# Changing a minibinder against archaeal UbiX, one residue at a time

A methionine sits in the middle of this site, on a helix that also presents leucines, an isoleucine and long, basic side chains. The target is the archaeal flavin prenyltransferase UbiX, and the design is a 70-residue minibinder. Every structure and outcome here comes from computation, with no experimental measurement behind it.

Target sequence: MKKVILAITGASGAIYGIRLLHELKRAGCTVYLIISDNAKKIIEHETEYTIKEIVSMADEFFDEGDTFSKVASGSFQYDAAIIAPCSLKTLGAIANGYAHNLITRMAVCAFKEEKKLILVPRETPLDLISIRNMMRAKLNGAVILPAMPAFYYHPKSIDDLVKYIVGKILDIIGIEHSLVNRWEGK

Starting binder: GVELDVDAIDDDEEFVRALKEYIKDDTQGKYPDRLDRLDKIAQAAKANGKKITAASAADLADIVVWYLNQ

Predicted structure:
Amino acid sequence: MKKVILAITGASGAIYGIRLLHELKRAGCTVYLIISDNAKKIIEHETEYTIKEIVSMADEFFDEGDTFSKVASGSFQYDAAIIAPCSLKTLGAIANGYAHNLITRMAVCAFKEEKKLILVPRETPLDLISIRNMMRAKLNGAVILPAMPAFYYHPKSIDDLVKYIVGKILDIIGIEHSLVNRWEGK
Amino acid sequence: GVELDVDAIDDDEEFVRALKEYIKDDTQGKYPDRLDRLDKIAQAAKANGKKITAASAADLADIVVWYLNQ
Repeated sequence: MKKVILAITGASGAIYGIRLLHELKRAGCTVYLIISDNAKKIIEHETEYTIKEIVSMADEFFDEGDTFSKVASGSFQYDAAIIAPCSLKTLGAIANGYAHNLITRMAVCAFKEEKKLILVPRETPLDLISIRNMMRAKLNGAVILPAMPAFYYHPKSIDDLVKYIVGKILDIIGIEHSLVNRWEGK
Repeated sequence: GVELDVDAIDDDEEFVRALKEYIKDDTQGKYPDRLDRLDKIAQAAKANGKKITAASAADLADIVVWYLNQ
């Protein structure tokens, strides 16, 4: 059974994080959920979910202002941390070691403890500052997985596109799934 | 291998050229079309006072996203 920290931050595409939460629970994971204040607003604008519904899906929920929570401790044991979507604000903070809330403290701690940290940036357009920050975070050891789904499997719905990104995340953390067909050179 | 020190590079042309060499080394030169695109972005930045243009930023983002998904 895997233990996963999932943070949802203030970028469009909250459904990436919500669908990932569903799939992590279906796979039998223990999920420690953080939702940024800005993400709560985006969830209410973009989806039919309430914050209460999303929180009820997780095993534990932590407020982003609660910076002394166990998920930010170097002694806290978990298998992976995912920030999906990862706002450019959150990316910039993490890339530069600015640990000002629970999410950024958790991420900086993951660098120090050499934990698997996956950042899923989502923004259009990208500017050079954000590109530099993505490379900086990658060079510090994060997996950077932009939310830019492929189309080679002929997606028929928005959910198909979301499942592609979620499936890539599950692959990285070593969870078996059948969400999308894999590219094998056809 | 080739190192990329993001903190040491302040102008956009130098950054794109350093990024090209980092990607070239990491991919063993297998993707010359993408390396050529990075060269063109660096040349455009040079012609633009060593600042990347909005159009070049979009091209650069496409290449970096491709590289990150390798």

That methionine is target Met135, initially covered by binder Leu19 and Tyr22 from helix 1 and Val64 from helix 3. Nearby, binder Asp7 forms a salt bridge with target Arg136. Each mutant is compared with the parent sequence, meaning the best design so far, and a change is kept only if it improves on it.

## p.Phe15Tyr

Binder Phe15, in helix 1, rests against target Leu128 and Arg132. With tyrosine there, predicted affinity decreases. The mutant has no reliable modelled pose, but the added hydroxyl may be costly to bury.

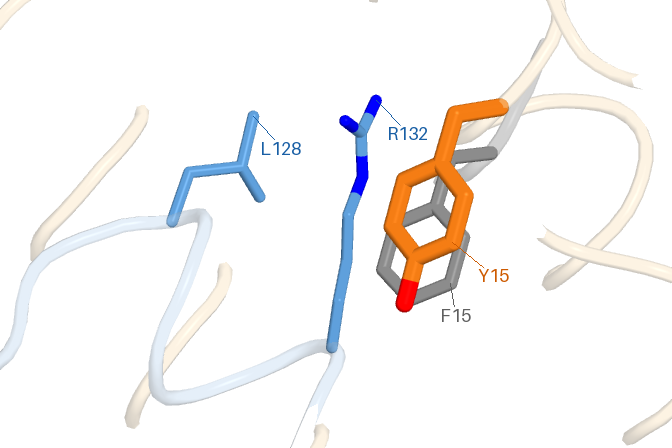
The p.Phe15Tyr change beside target Leu128 and Arg132, with the old side chain gray, the new one orange and target residues blue. Each close-up shows one of several predicted models, with close polar atoms joined by dashes; only those that persist from model to model count as bonds in the text.

## p.Asp11Leu

Asp11, in a binder loop, only grazes target Arg132. Predicted affinity decreases when it becomes leucine. The new contacts are uncertain; losing a negative charge near an arginine could be responsible.

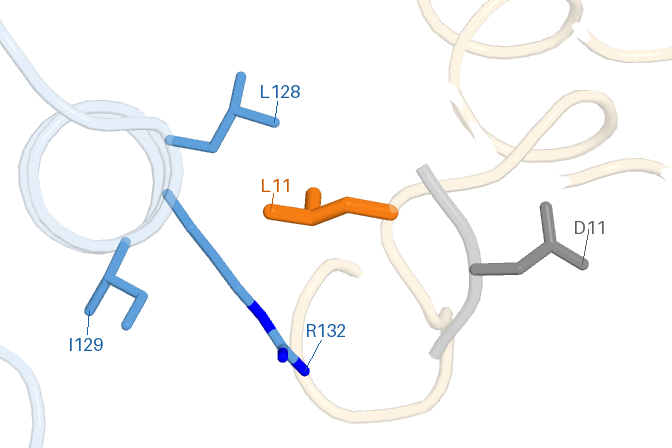
The p.Asp11Leu change with target Leu128, Ile129 and Arg132.

## p.Asp11Tyr

The same binder aspartate, at the edge of target Arg132, now becomes tyrosine. This decreases predicted affinity and leaves the docking unclear. Both replacements are bulkier and uncharged, suggesting that the loop prefers a small acidic residue.

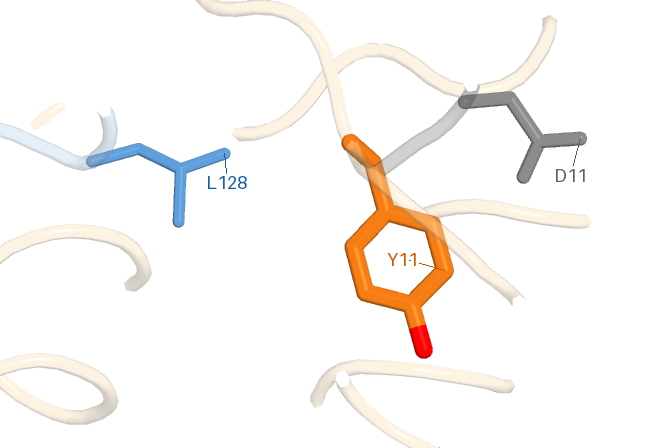
The p.Asp11Tyr mutant laid onto the parent pose, with target Leu128.

## p.Leu60Gly

Glycine replaces binder Leu60, which meets target Ile131 from helix 3. The result is a decrease in predicted affinity, with no dependable placement. Glycine removes nonpolar bulk and favors helices poorly, so the binder's own fold may suffer.

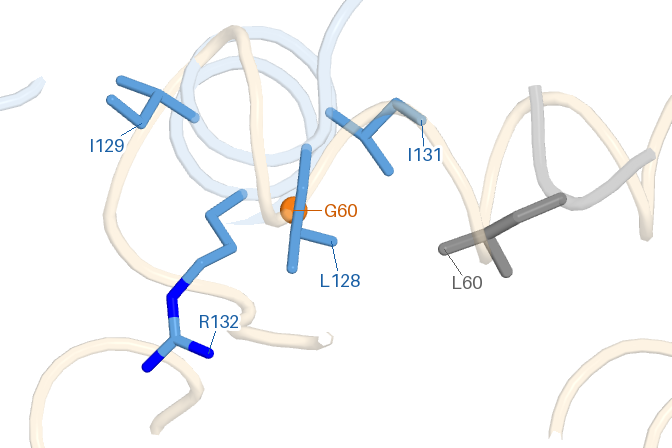
The p.Leu60Gly mutant laid onto the parent pose, with target Leu128, Ile129, Ile131 and Arg132.

## p.Asp12His

Binder Asp12 lies against target Leu128 from helix 1. Histidine here decreases predicted affinity. Its contacts cannot be assigned, though an acid may better suit the start of a helix, where it complements the helix dipole.

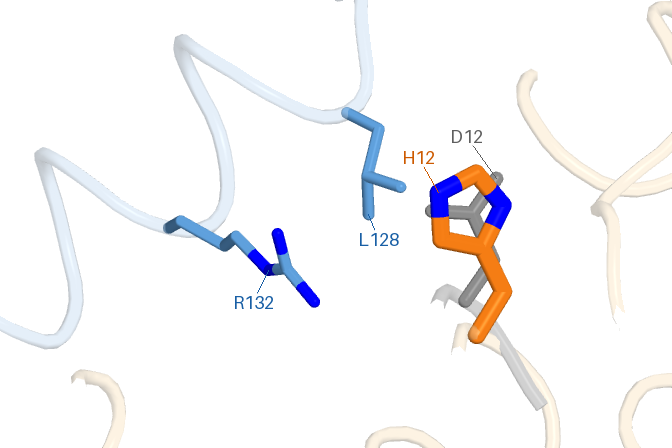
The p.Asp12His change with target Leu128 and Arg132.

## p.Val65Leu

In binder helix 3, Val65 touches target Pro146 and Met148. On lengthening it to leucine, predicted affinity decreases. No trustworthy pose emerges; perhaps there is little spare room against this target loop.

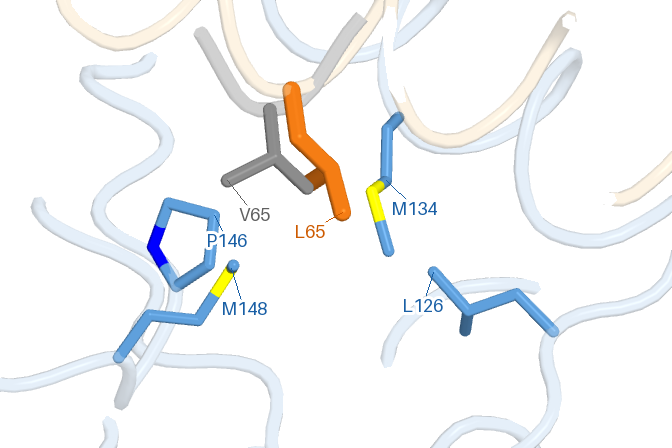
The p.Val65Leu change with target Leu126, Met134, Pro146 and Met148.

## p.Leu19Ile

Binder Leu19, the helix 1 residue leaning on target Met135, is exchanged for its isomer isoleucine. Predicted affinity decreases, and the complex is poorly defined. Since size is conserved, branching closer to the backbone is the likely problem.

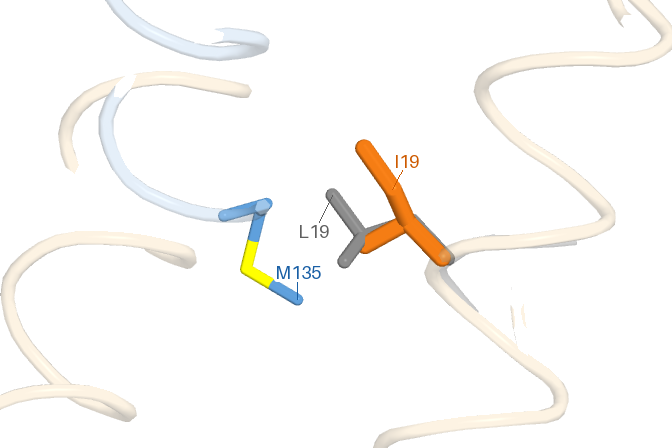
The p.Leu19Ile change with target Met135.

## p.Asp12Met

Methionine takes the place of binder Asp12, next to target Leu128. The mutant shows decreased predicted affinity and no settled pose. Like histidine, methionine is larger and lacks the negative charge, either of which may outweigh any benefit of meeting a leucine.

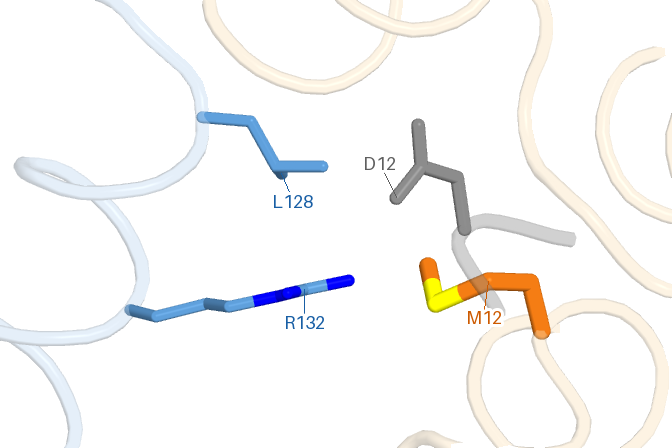
The p.Asp12Met change with target Leu128 and Arg132.

## p.Asn69Gln

At the end of binder helix 3, Asn69 just brushes target Leu145 and Pro146. Glutamine increases predicted affinity, and the change enters the parent sequence.

Gln69 hydrogen-bonds to the backbone of target Pro146 and Met148, while binder Val64 loses contact with target Met135. The extra methylene probably lets the amide reach backbone groups that asparagine cannot.

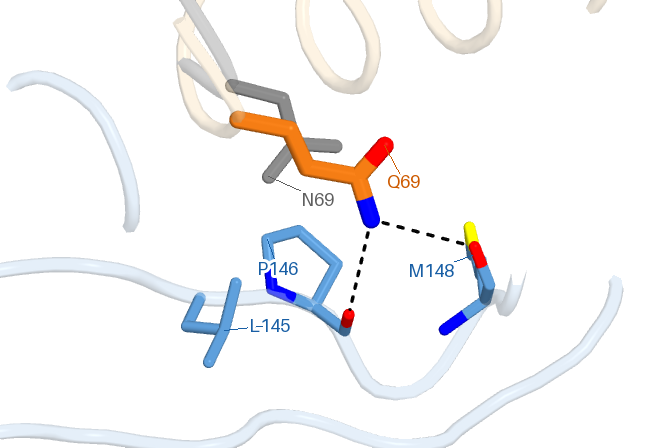
The p.Asn69Gln change with target Leu145, Pro146 and Met148.

## p.Leu19Val

Binder Leu19, over target Met135, is shortened to valine. Predicted affinity decreases sharply, without a credible pose to inspect. Valine and isoleucine both branch at the beta carbon, so leucine's shape or stronger helix preference seems to matter.

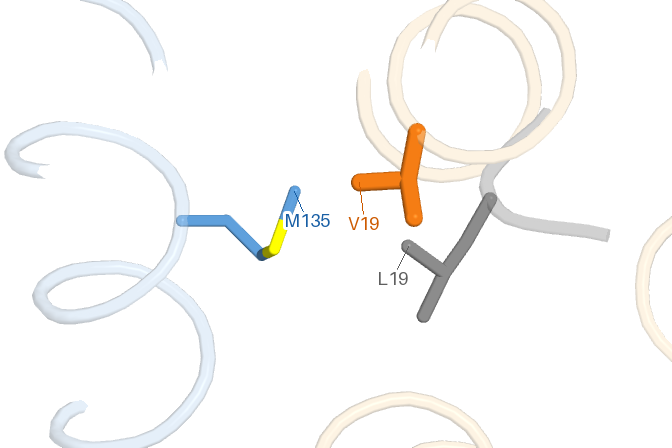
The p.Leu19Val change with target Met135.

## p.Val6Ala

Binder loop residue Val6 nestles against target Arg132 and Arg136, with a backbone hydrogen bond to Arg132. Trimming it to alanine brings a large decrease in predicted affinity. The new arrangement is uncertain, but a methyl group may cover too little of the arginines' nonpolar stems.

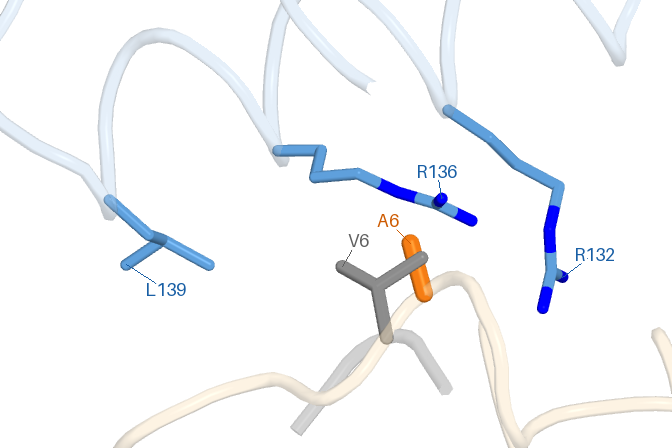
The p.Val6Ala mutant laid onto the parent pose, with target Arg132, Arg136 and Leu139.

## p.Leu68Tyr

From binder helix 3, Leu68 fits among target Met134, Lys138, Ile144 and Pro146. With tyrosine, predicted affinity decreases steeply. The mutant cannot be placed reliably; a rigid ring with a polar tip may not fit this mostly nonpolar hollow.

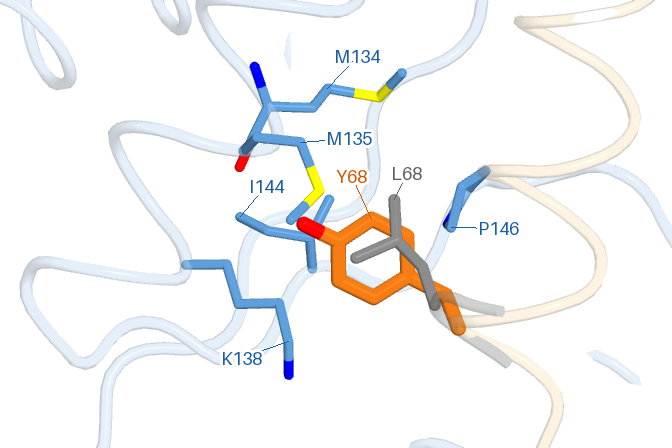
The p.Leu68Tyr mutant laid onto the parent pose, with target Met134, Met135, Lys138, Ile144 and Pro146.

## p.Val6Arg

Arginine replaces binder Val6 alongside target Arg132 and Arg136. Predicted affinity decreases greatly, and the contacts are unresolved. Charge repulsion is plausible, and together with the alanine result this suggests a need for moderate nonpolar bulk.

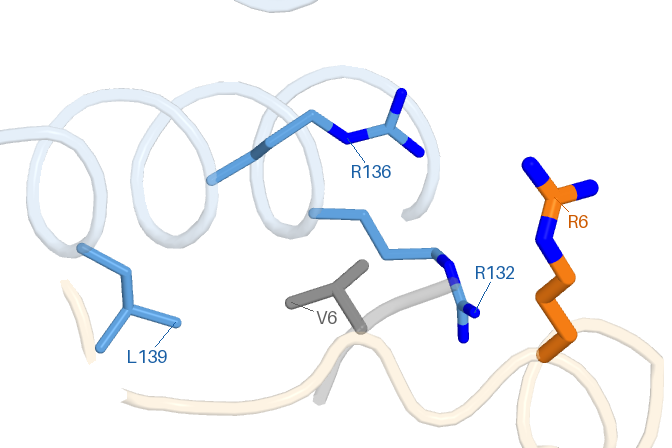
The p.Val6Arg mutant laid onto the parent pose, with target Arg132, Arg136 and Leu139.

## p.Ile9Tyr

Ile9, in a binder loop, makes a backbone hydrogen bond to target Arg132. Tyrosine produces a large increase in predicted affinity and joins Gln69 in the parent sequence.

Tyr9 itself has no persistent contact with the target. Binder Val6, Val64 and Tyr67 all gain contact with target Met135, while Val6 gives up its packing and hydrogen bond with target Arg132. The effect may be indirect, through a reshaped loop, but the contacts do not fully explain its size.

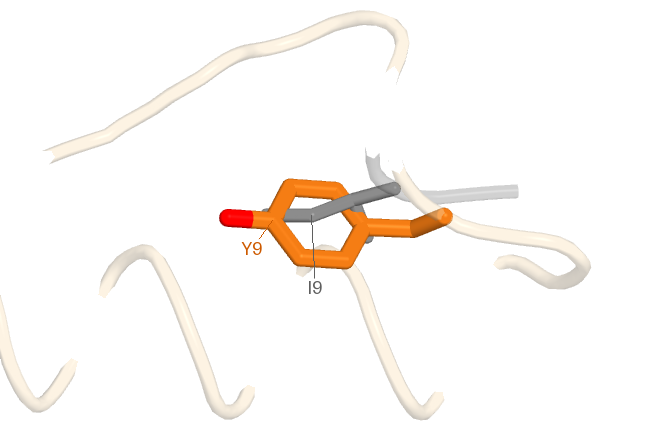
The p.Ile9Tyr change, with no target residue close enough to draw.

## p.Ala55Asp

Binder Ala55, in helix 3, has no lasting contact with the target. Predicted affinity is essentially unchanged with aspartate, so the parent sequence keeps alanine. Asp55 also stays clear of the target, which probably explains the tolerance.

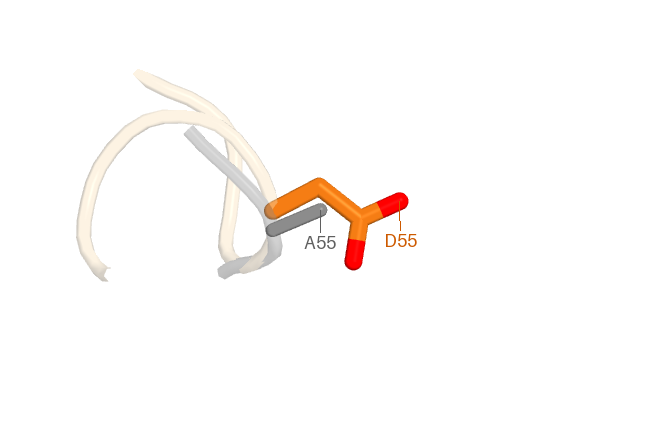
The p.Ala55Asp change, with no target residue near enough to show.

## p.Ala57Met

Ala57, in binder helix 3, scarcely reaches target Leu126 and Ile131. Predicted affinity increases with methionine, which is carried forward alongside Tyr9 and Gln69.

Met57 lies against target Asp127 and Leu128. Binder Leu4 gains target Met135, and binder Val6 recovers its packing and backbone hydrogen bond with target Arg132. Meanwhile, binder Ile52 leaves target Leu128, and binder Leu60 and Ala61 leave target Ile131. The long, flexible side chain seems to bridge a gap and reseat the binder.

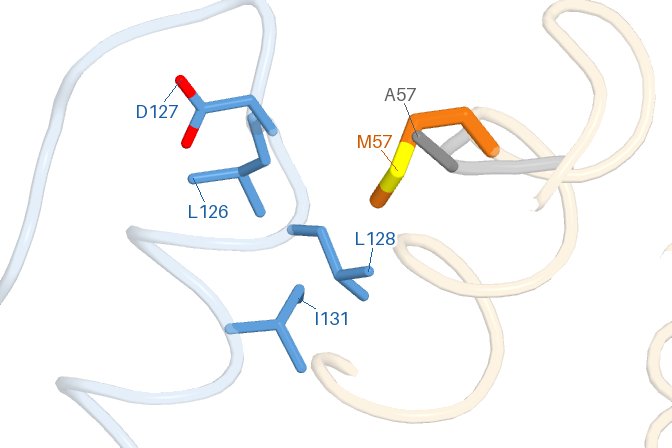
The p.Ala57Met change with target Leu126, Asp127, Leu128 and Ile131.

## p.Met57Arg

Binder Met57, touching target Asp127 and Leu128, becomes arginine. A large decrease in predicted affinity follows, so methionine stays.

Arg57 touches target Asp127 without forming a salt bridge and loses Leu128. Binder Leu60 and Ala61 regain target Ile131, and binder Val64 meets target Met135. However, binder Leu4, Val6 and Phe15 lose their packing against target Met135, Arg132 and Ile131, respectively. Length alone appears insufficient: nonpolar contact with target Leu128 probably matters more than a charge opposite Asp127.

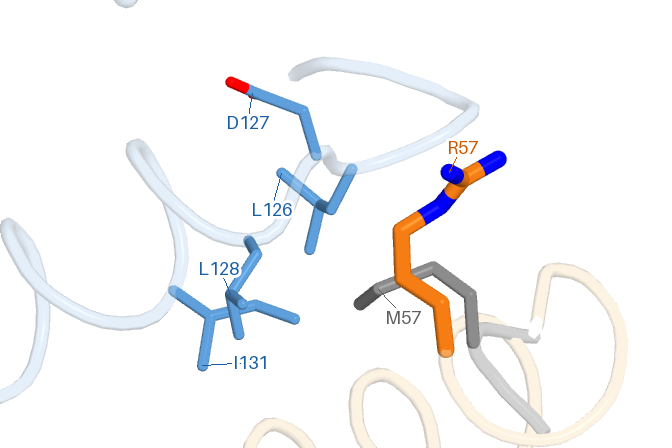
The p.Met57Arg change with target Leu126, Asp127, Leu128 and Ile131.

## Combining p.Ile9Tyr, p.Ala57Met and p.Asn69Gln

The best design carries these changes and has far higher predicted affinity than the start.

Final binder: GVELDVDAYDDDEEFVRALKEYIKDDTQGKYPDRLDRLDKIAQAAKANGKKITAASMADLADIVVWYLQQ

Its interface is modelled with confidence. Binder Gln69 now hydrogen-bonds to the backbone of target Pro146 and to target Tyr152, and makes a backbone hydrogen bond with target Lys168. Binder Trp66 and Gln69 both lie against that tyrosine.

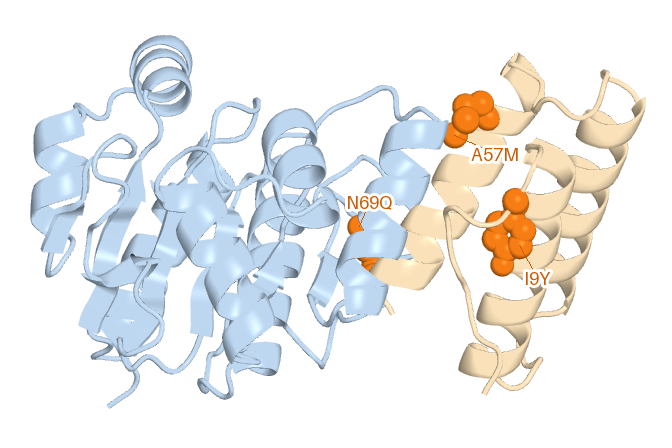
The final complex, with the target pale blue, the binder pale orange and side chains that differ from the start as orange spheres.

## What this target wants from a binder

The predictions favor closely fitted nonpolar cover along the target helix from Leu128 to Leu139. On the binder, that means valine at 6, phenylalanine at 15, leucine at 19 and a long, uncharged methionine at 57. Binder Leu4, Tyr22, Val64 and the Asp7 salt bridge also line this helix, though no mutant tests them.

Around target Pro146, the favored binder residues are a compact valine at 65, leucine at 68 and, at 69, an amide long enough to reach the target backbone. The predictions also prefer binder Tyr9 and Leu60, possibly for structural reasons, and aspartates at 11 and 12.

They argue against beta branching at binder position 19, extra bulk at 15, 65 or 68, alanine at 6, glycine at 60, and arginine at either 6 or 57.